An antibody Fv against a DUF4318 protein from Megamonas funiformis

We start with an antibody Fv of 220 residues, a heavy-chain variable domain paired with a light-chain one. It has no settled place on its target, the DUF4318 domain-containing protein from Megamonas funiformis, of which our sequence may be a single domain. Every structure and every verdict on binding here comes from computation, not experiment.

The target: MFNLLKKVIYIPLKDNPNPNFIEIQDLINQYCKEYNYTLRFIDNKEIEIDGKKYVYSKDFESGSRGNYAIKCIEK

The starting design: VH: DVQLQESGPSLVKPSQTLSLTCSVTGDSITRYLWSWIRKFPGNRLEYMGYVNFDGSTSYNPSLKSRISITRDTSKNQYYLDLNSVTTEDTATYYCANQIKGYWGQGTLVTVSA VL: DIVLTQSPATLSVTPGNSVSLSCRASQSISTYLHWYQQKSHESPRLLIKFAKRSLSGIPSRFSGSGSGTDFTLSINSVETEDFGMYFCQQTYTDHMTFGGGTKLEIK

The predicted pose of the binder on its target:
Amino acid sequence: MFNLLKKVIYIPLKDNPNPNFIEIQDLINQYCKEYNYTLRFIDNKEIEIDGKKYVYSKDFESGSRGNYAIKCIEK
Amino acid sequence: DVQLQESGPSLVKPSQTLSLTCSVTGDSITRYLWSWIRKFPGNRLEYMGYVNFDGSTSYNPSLKSRISITRDTSKNQYYLDLNSVTTEDTATYYCANQIKGYWGQGTLVTVSA
Amino acid sequence: DIVLTQSPATLSVTPGNSVSLSCRASQSISTYLHWYQQKSHESPRLLIKFAKRSLSGIPSRFSGSGSGTDFTLSINSVETEDFGMYFCQQTYTDHMTFGGGTKLEIK
Repeated sequence: MFNLLKKVIYIPLKDNPNPNFIEIQDLINQYCKEYNYTLRFIDNKEIEIDGKKYVYSKDFESGSRGNYAIKCIEK
Repeated sequence: DVQLQESGPSLVKPSQTLSLTCSVTGDSITRYLWSWIRKFPGNRLEYMGYVNFDGSTSYNPSLKSRISITRDTSKNQYYLDLNSVTTEDTATYYCANQIKGYWGQGTLVTVSA
Repeated sequence: DIVLTQSPATLSVTPGNSVSLSCRASQSISTYLHWYQQKSHESPRLLIKFAKRSLSGIPSRFSGSGSGTDFTLSINSVETEDFGMYFCQQTYTDHMTFGGGTKLEIK
């Protein structure tokens, strides 16, 4: 049996809708420290949060927030 | 509680390689971008380069022919090698993660015959 | 290289007065400008990151503003502990250059 549902994490942007790599790195680190998650950057597209691997990108988060975020999708 | 500590020789002769170690405790060097920065006499700061969380590097173009930044993730250390030094390389050398505000205390390296 | 020009080079102030320190970039760097304080015999201390985001534990009298090419560090009601060097740094590019610094000294 396999799990077809993948966990998605949205990390909100601050006052810059187009962060460069350095600001993205800072935002992900801040999120993980706030929630006490372990974090390891694998490369510019993959990270490990709390022992699980995610593909991350900037994306638009739909719904009431209506803002761009860093979208992390479990591999 | 993150701490950075530079170590290495305080005196290097011209034409030799300046080699420094940054020891990081309290956080992993695989989480951040880690830099070397130097302060010349007269309070001028110069960015030297970084090693990124994935081991990739970027260097100040004026130093690119002489500089190497490497790391050992098992020791949680990263290193500076600056080849072919001259007296103009006399400075206080800092290791840092400047985005998070983590800096070592600095080590003065004098290049003298 | 992106050149950061800090002005004035030296700023003399009586404690209790407010001051502004300028950092001007040779090209737009968006909001990727950070402010440091360095006192004698100490390592630099990050005060403001990304133009206006204060670090935890930084006194509220420090604030940053600006974007693009013109940036300001404001110190409301300078205290005697605030005297020292102030540097700006950009991280818009991988060659993360510093400004020449402003010395804040007692008048």

Residues are numbered sequentially along each chain, not by an antibody convention. A script chooses the edits and makes them on the running best, which at first is the starting design.

1. Our first variant is heavy-chain Y32F with light-chain Y32K + T91S, and its predicted binding is weaker than that of the running best. The edits remove a hydroxyl in CDR-H1, trade a ring for a positive charge in CDR-L1, and trim a methyl in CDR-L3. Neither version docks reliably, so contacts cannot explain the difference. We keep the starting design.

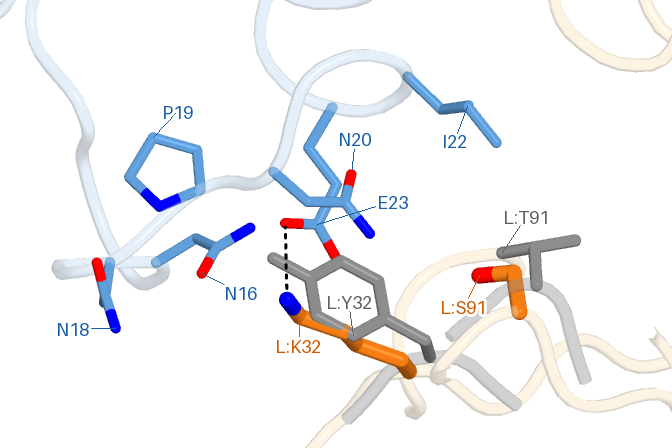
Light-chain Y32K + T91S near target Asn16, Asn20, Ile22 and Glu23, with old side chains gray, new ones orange and target residues blue. Only one of the repeated predictions is pictured each time, with dashes for its possible hydrogen bonds; the text counts only contacts that most of the models share.

2. Heavy-chain T30V + Y32I + F53N probably leaves the binder holding the target less tightly. CDR-H1 loses polar groups, and both it and CDR-H2 give up an aromatic ring. Again we have no trustworthy placement to interpret, and the starting design stays.

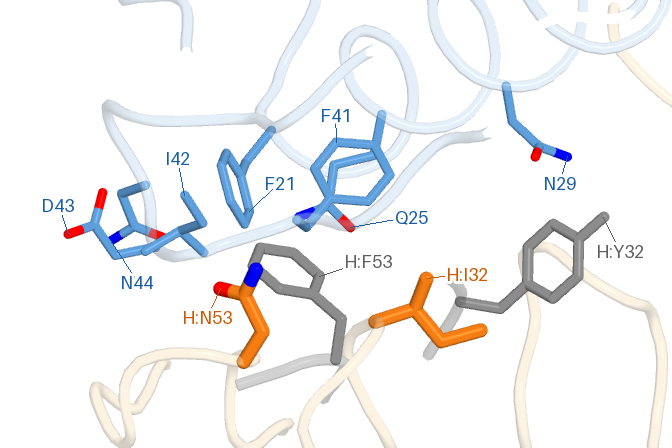
Heavy-chain F53N + Y32I near target Phe21, Gln25, Asn29 and Phe41.

3. Heavy-chain R31N, in CDR-H1, is predicted to favor binding strongly. The Fv now settles into a definite position, where Asn31 hydrogen-bonds to the backbone of target Leu39 and Phe41 and rests against Arg40. These residues lie in a strand, and a short amide that both donates and accepts hydrogen bonds suits exposed strand backbone. The long, positive arginine may also have been unwelcome beside target Arg40. This becomes the running best.

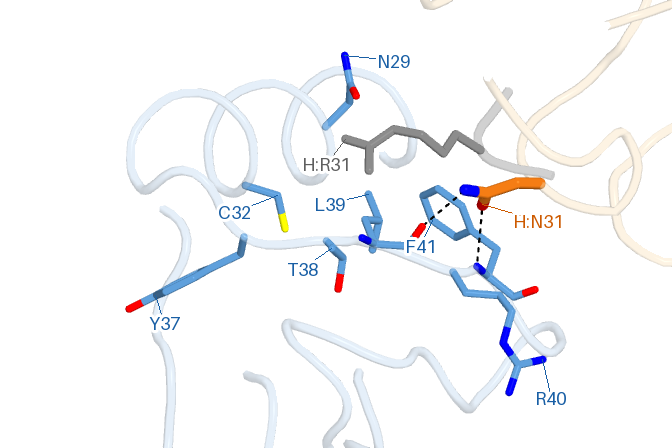
Heavy-chain R31N beside target Leu39, Arg40 and Phe41.

4. The heavy-chain L33K variant's predicted affinity, compared with that of the running best, is much lower. Leu33, in CDR-H1, hydrogen-bonds through its backbone to Gln25 on a target helix. Lysine has the same backbone, yet the docking becomes uncertain. Plausibly its charge is poorly tolerated so near the greasy target residues Phe21 and Ile22. We drop the edit.

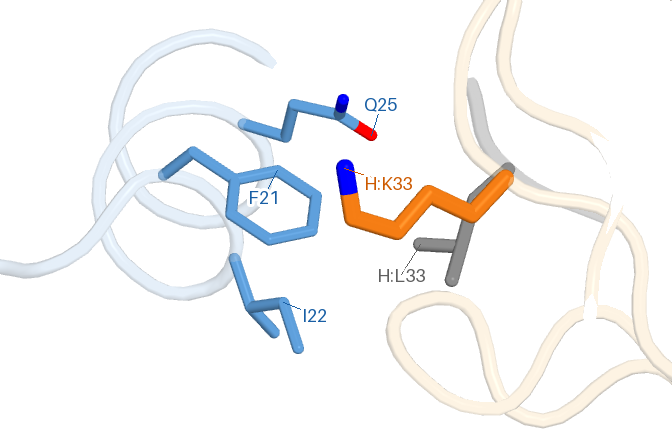
Heavy-chain L33K, laid onto the earlier design's pose, near target Phe21, Ile22 and Gln25.

5. Grafting heavy-chain I99S and light-chain F50K + R53D onto the running best greatly loosens its modelled grip. Ile99, in CDR-H3, lies against target Ile22, Gln25 and Asp26. In CDR-L2, Phe50 covers target Glu23 and Asp26, while Arg53 forms salt bridges with Asp15 and Glu23. The variant sheds hydrophobic surface and puts an acid where acids were the partners. Any of these changes could explain why it no longer docks clearly, and none is kept.

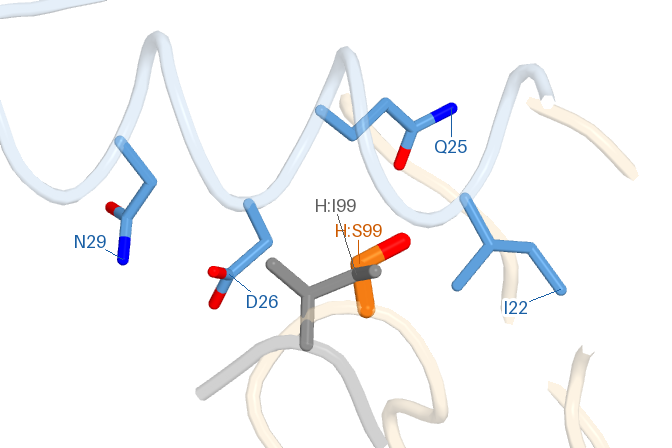
Heavy-chain I99S, laid onto the earlier design's pose, near target Ile22, Gln25 and Asp26.

6. Next we assess heavy-chain Y32V + K100Q with light-chain K49S, and its computed binding is far weaker than that of the running best. Heavy-chain Tyr32 spans target Asn29, Leu39 and Phe41 and hydrogen-bonds to Asn29, whereas Lys100 only grazes Asn29. Light-chain Lys49, a framework residue, forms a salt bridge with target Asp26. Losing the ring or the bridge seems the likelier reason that the placement dissolves. The running best stands.

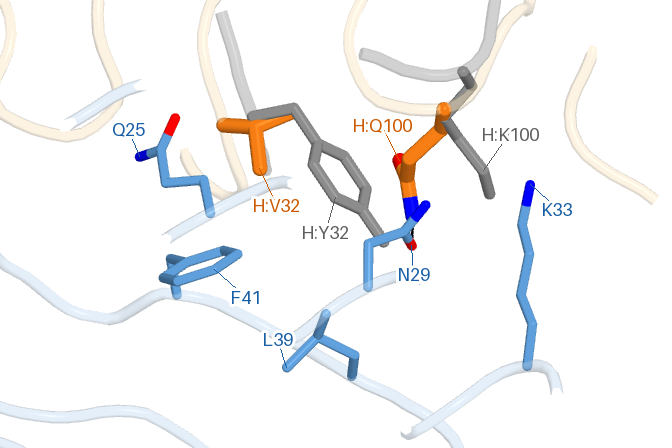
Heavy-chain Y32V + K100Q near target Asn29, Leu39 and Phe41.

7. Heavy-chain N31D probably leaves the binder holding the target less tightly. Aspartate still touches target Arg40 and hydrogen-bonds to the Phe41 backbone, but the bond to the Leu39 backbone goes. That fits the chemistry, since a carboxylate cannot donate a hydrogen bond as an amide does. No salt bridge to Arg40 appears, and new contacts, including light-chain Tyr32 against target Asn16, do not make up the loss. Asn31 stays.

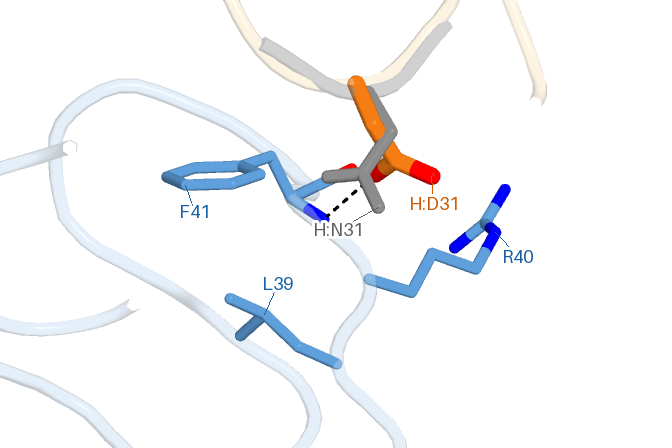
Heavy-chain N31D beside target Leu39, Arg40 and Phe41.

8. Heavy-chain L33N + F53Y + I99H, within the binding loops, is predicted to disfavor binding strongly. Phe53, in CDR-H2, reaches from target Gln25 across to Phe41, Ile42 and Asp43, while Leu33 and Ile99 face the helix. Each replacement is more polar, and the variant has no dependable position. Burying polar groups may be the cost, though we cannot say at which site. We discard all three.

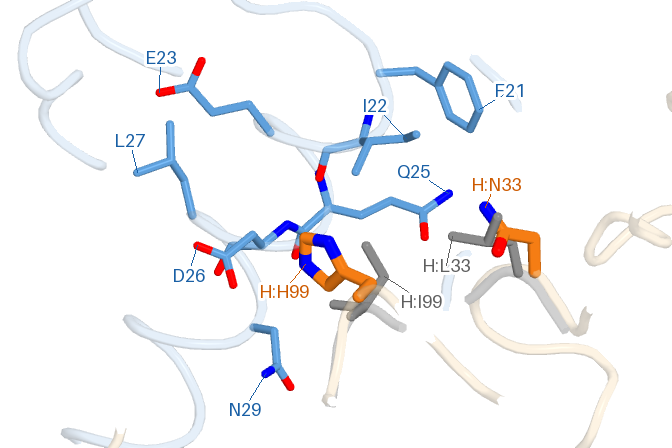
Heavy-chain I99H + L33N, laid onto the earlier design's pose, near target Phe21, Ile22, Gln25 and Asp26.

9. With heavy-chain Y50R + D54G and light-chain F50L, predicted affinity is far below that of the running best. In CDR-H2, Tyr50 leans on target Phe21, and Asp54 just brushes Asn44. Light-chain Phe50 lies over target Glu23 and Asp26. Removing flat rings from the helix surface may be what unsettles the complex, although glycine could also loosen the loop. Nothing carries forward.

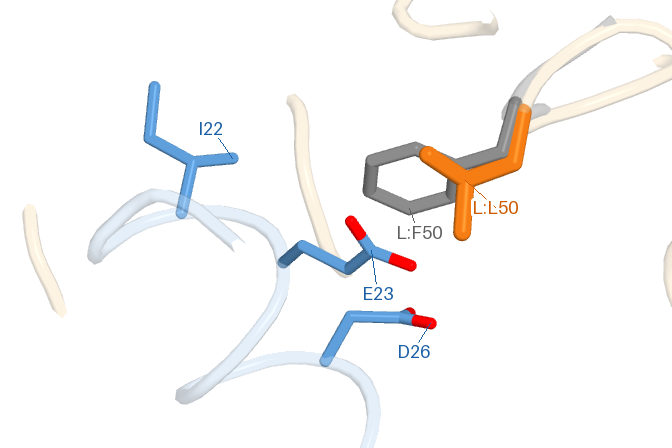
Light-chain F50L, laid onto the earlier design's pose, near target Ile22, Glu23 and Asp26.

10. Grafting heavy-chain F53T and light-chain R53W + D94W onto the running best sharply weakens its predicted grip. Threonine offers less surface than heavy-chain Phe53 to target Gln25 and Phe41. Tryptophan cannot replace the salt bridges from light-chain Arg53 to target Asp15 and Glu23, and it adds bulk in CDR-L3, where Asp94 scarcely reaches target Phe21. The docking is too uncertain to separate these effects, and the edits are dropped.

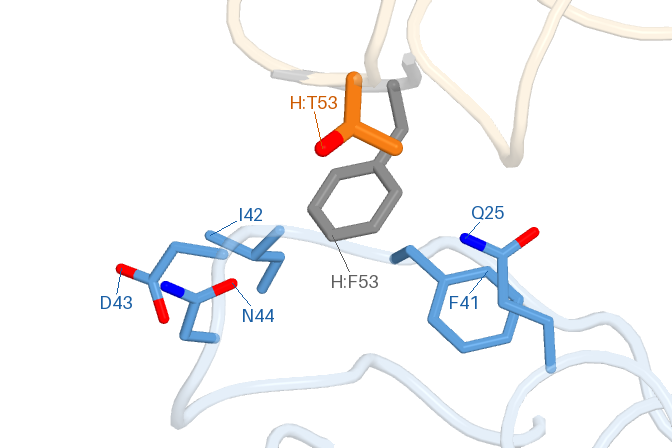
Heavy-chain F53T, laid onto the earlier design's pose, near target Gln25, Phe41, Ile42 and Asp43.

11. Now consider heavy-chain Y32W + I99H with light-chain Y92I, whose modelled binding is much weaker than that of the running best. No clear placement survives. Tryptophan may be too large for the space by target Asn29, Leu39 and Phe41, and histidine may be a poor partner for Ile22. Light-chain Tyr92, in CDR-L3, has only a glancing contact with target Asn20 to lose. The running best is unchanged.

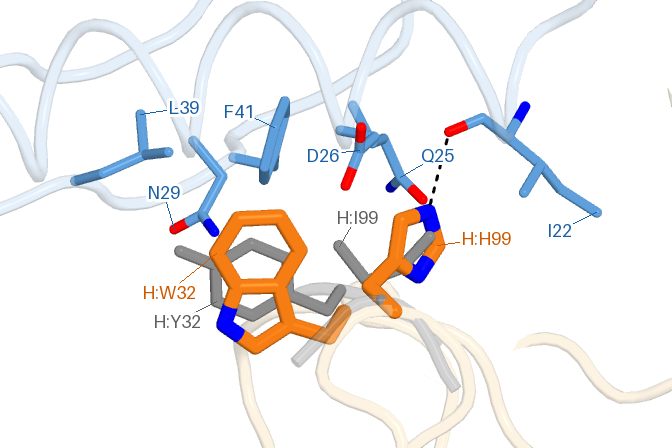
Heavy-chain Y32W + I99H near target Ile22, Asn29, Leu39 and Phe41.

12. Heavy-chain Y32F + F53I + Q98I probably leaves the binder holding the target more tightly. Phe32 gives up the hydrogen bond to target Asn29 but still nestles against Asn29, Leu39 and Phe41. Ile53 keeps target Gln25, Phe41 and Asp43 while losing Ile42. Position 98, in CDR-H3, makes no lasting target contact either way. These contacts do not explain the gain, and no single edit can claim it. All three enter the running best.

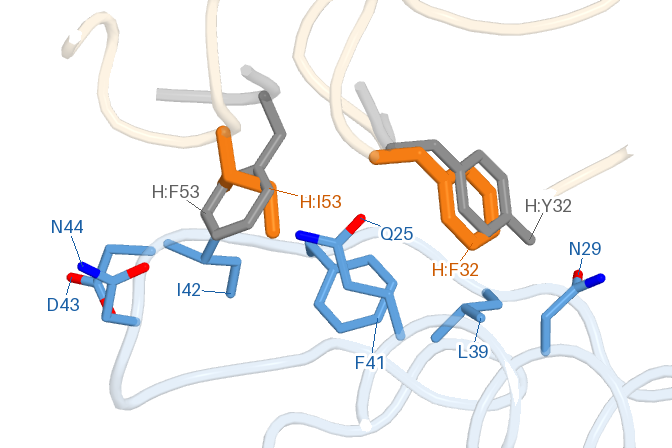
Heavy-chain F53I + Y32F near target Gln25, Asn29, Leu39, Phe41 and Asp43.

13. Heavy-chain N52F + I99M with light-chain T91I is predicted to work heavily against binding. Asn52, in CDR-H2, hydrogen-bonds to target Gln25, which phenylalanine's ring cannot do. Heavy-chain Ile99 and light-chain Thr91 both touch target Ile22, and the Thr91 backbone bonds to Asn20. The lost amide or the altered shapes around Ile22 could each explain why the Fv no longer sits reliably. We keep design 12.

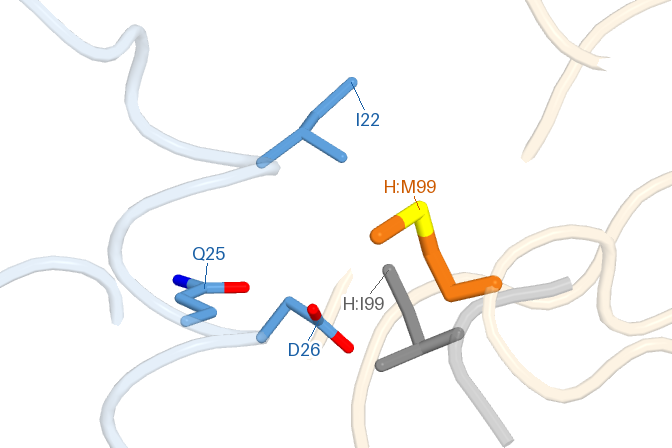
Heavy-chain I99M near target Ile22, Gln25 and Asp26.

14. The heavy-chain L33V variant's computed affinity is much lower than that of the running best. Valine keeps the backbone bond to target Gln25 but touches Ile22 instead of Phe21, and heavy-chain Ile98 now meets Ile22 too. Light-chain Tyr32 loses its bond to the target Asn20 backbone. Light-chain Arg53 picks up target Gln30 but loses Lys14 and the Asp15 salt bridge. In this setting, the shorter side chain seems to shift the whole interface. Design 12 stays.

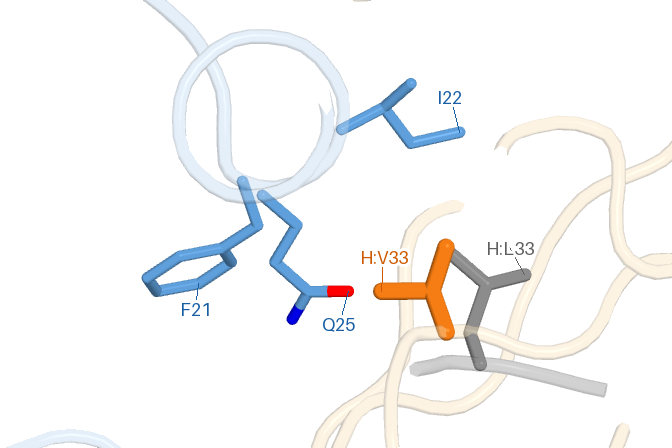
Heavy-chain L33V near target Phe21, Ile22 and Gln25.

15. Grafting heavy-chain L33V + K100Q and light-chain M96F onto the running best improves its predicted grip. This time Val33 keeps both target Phe21 and the backbone bond to Gln25. Gln100, like the lysine before it, only skims target Asn29. In CDR-L3, Phe96 takes over methionine's contact with target Ile22, which light-chain Phe50 now reaches too. Since L33V alone is predicted to be costly, one or both companions must make the difference. Perhaps the larger ring makes up for the smaller valine. This is the new running best.

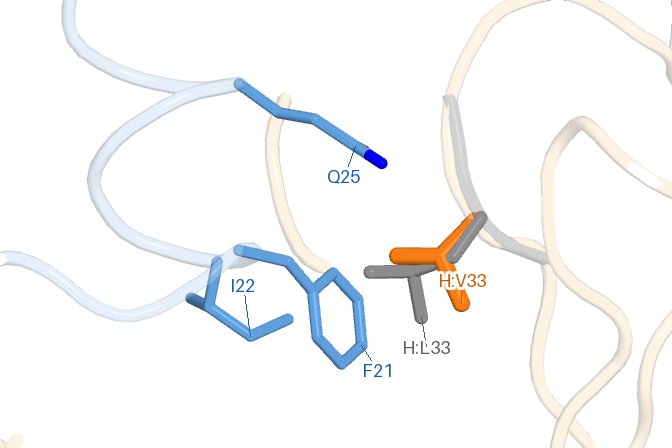
Heavy-chain L33V near target Phe21, Ile22 and Gln25.

16. Here we assess heavy-chain F32Y + V33M + Q100A, and its predicted binding is far weaker than that of the running best. Tyr32 touches target Asn29 but no longer Leu39 or Phe41. Met33 reaches Phe21 and Ile22 but loses the backbone bond to Gln25, and Ala100 makes no steady contact. Heavy-chain Asn31, Ile53 and Ile99 slip off target Arg40, Asp43 and Gln25 respectively, though light-chain Lys52 gains Asp15. Tyrosine fits in design 3, so the longer methionine may be levering the loop away, but that is untested. We keep design 15.

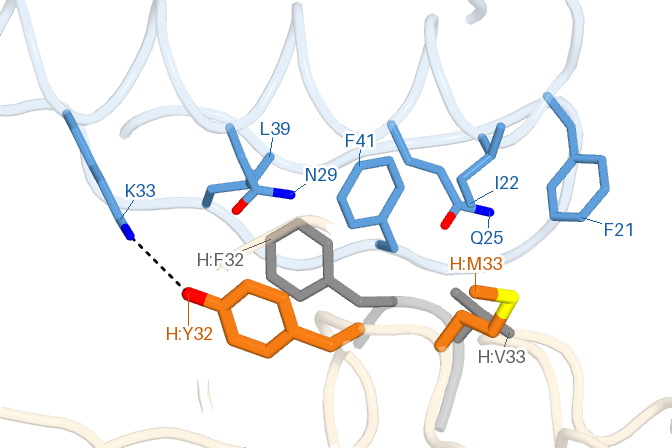
Heavy-chain F32Y + V33M near target Phe21, Ile22, Gln25, Asn29, Leu39 and Phe41.

17. Heavy-chain N52L probably leaves the binder holding the target far less tightly. Leucine still touches target Phe21 but cannot hydrogen-bond to Gln25. Its neighbors suffer too: heavy-chain Val33 loses Phe21 and its backbone bond to Gln25, and Ile53 also loses Gln25. The amide of Asn52 appears to hold this whole cluster in register, so the edit is not kept.

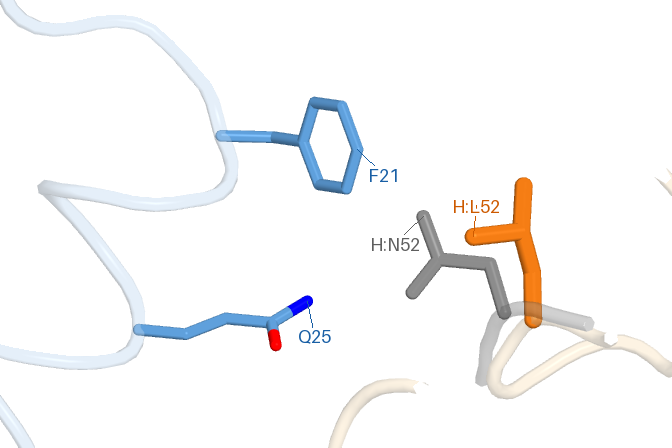
Heavy-chain N52L near target Phe21 and Gln25.

The best overall is design 15, with a confidently modelled interface and far stronger predicted binding than the start. It carries heavy-chain R31N + Y32F + L33V + F53I + Q98I + K100Q and light-chain M96F.

The final design: VH: DVQLQESGPSLVKPSQTLSLTCSVTGDSITNFVWSWIRKFPGNRLEYMGYVNIDGSTSYNPSLKSRISITRDTSKNQYYLDLNSVTTEDTATYYCANIIQGYWGQGTLVTVSA VL: DIVLTQSPATLSVTPGNSVSLSCRASQSISTYLHWYQQKSHESPRLLIKFAKRSLSGIPSRFSGSGSGTDFTLSINSVETEDFGMYFCQQTYTDHFTFGGGTKLEIK

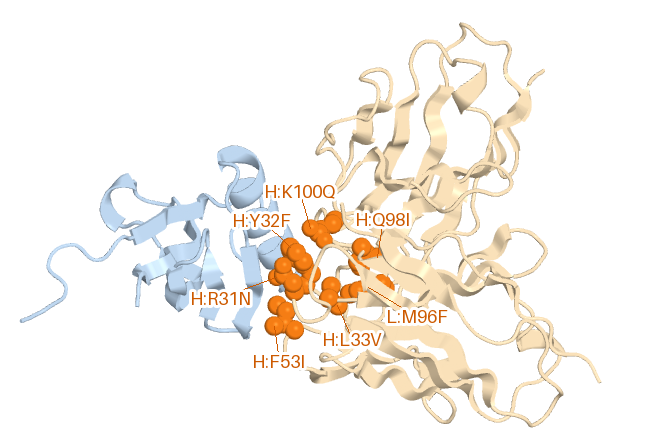
The whole final complex, with the target pale blue, the binder pale orange and side chains that differ from the start as orange spheres.

So what does this target want? The predictions favor a binder that covers the helix from Phe21 to Asn29 and fastens onto the neighboring strand. The clearest preferences are for amides: heavy-chain Asn31 against the backbone of target Leu39 and Phe41, and heavy-chain Asn52 against target Gln25.

Around them, the predictions favor closely fitted hydrophobic side chains. On the heavy chain, that means a six-membered ring at 32 and a nonpolar residue at 53 by target Phe41, Tyr50 on Phe21, and Ile99 on Ile22, which light-chain Thr91, Phe50 and Phe96 also surround. Heavy-chain 33 takes leucine, or valine with suitable companions. Toward the target's acids, the favored design keeps positive light-chain residues: Lys49 for Asp26, Lys52 for Asp15, and Arg53 for Asp15 and Glu23. Most of these preferences rest on modelled contacts and grouped edits, so they are less certain.

The predictions disfavor a charge at heavy-chain 31, lysine at 33 and a greasy replacement at 52, and every design that removes the light-chain salt bridges or replaces heavy-chain Ile99 scores as a weaker binder. They also favor judging neighboring residues together, since the same valine can belong to a much weaker design or a stronger one.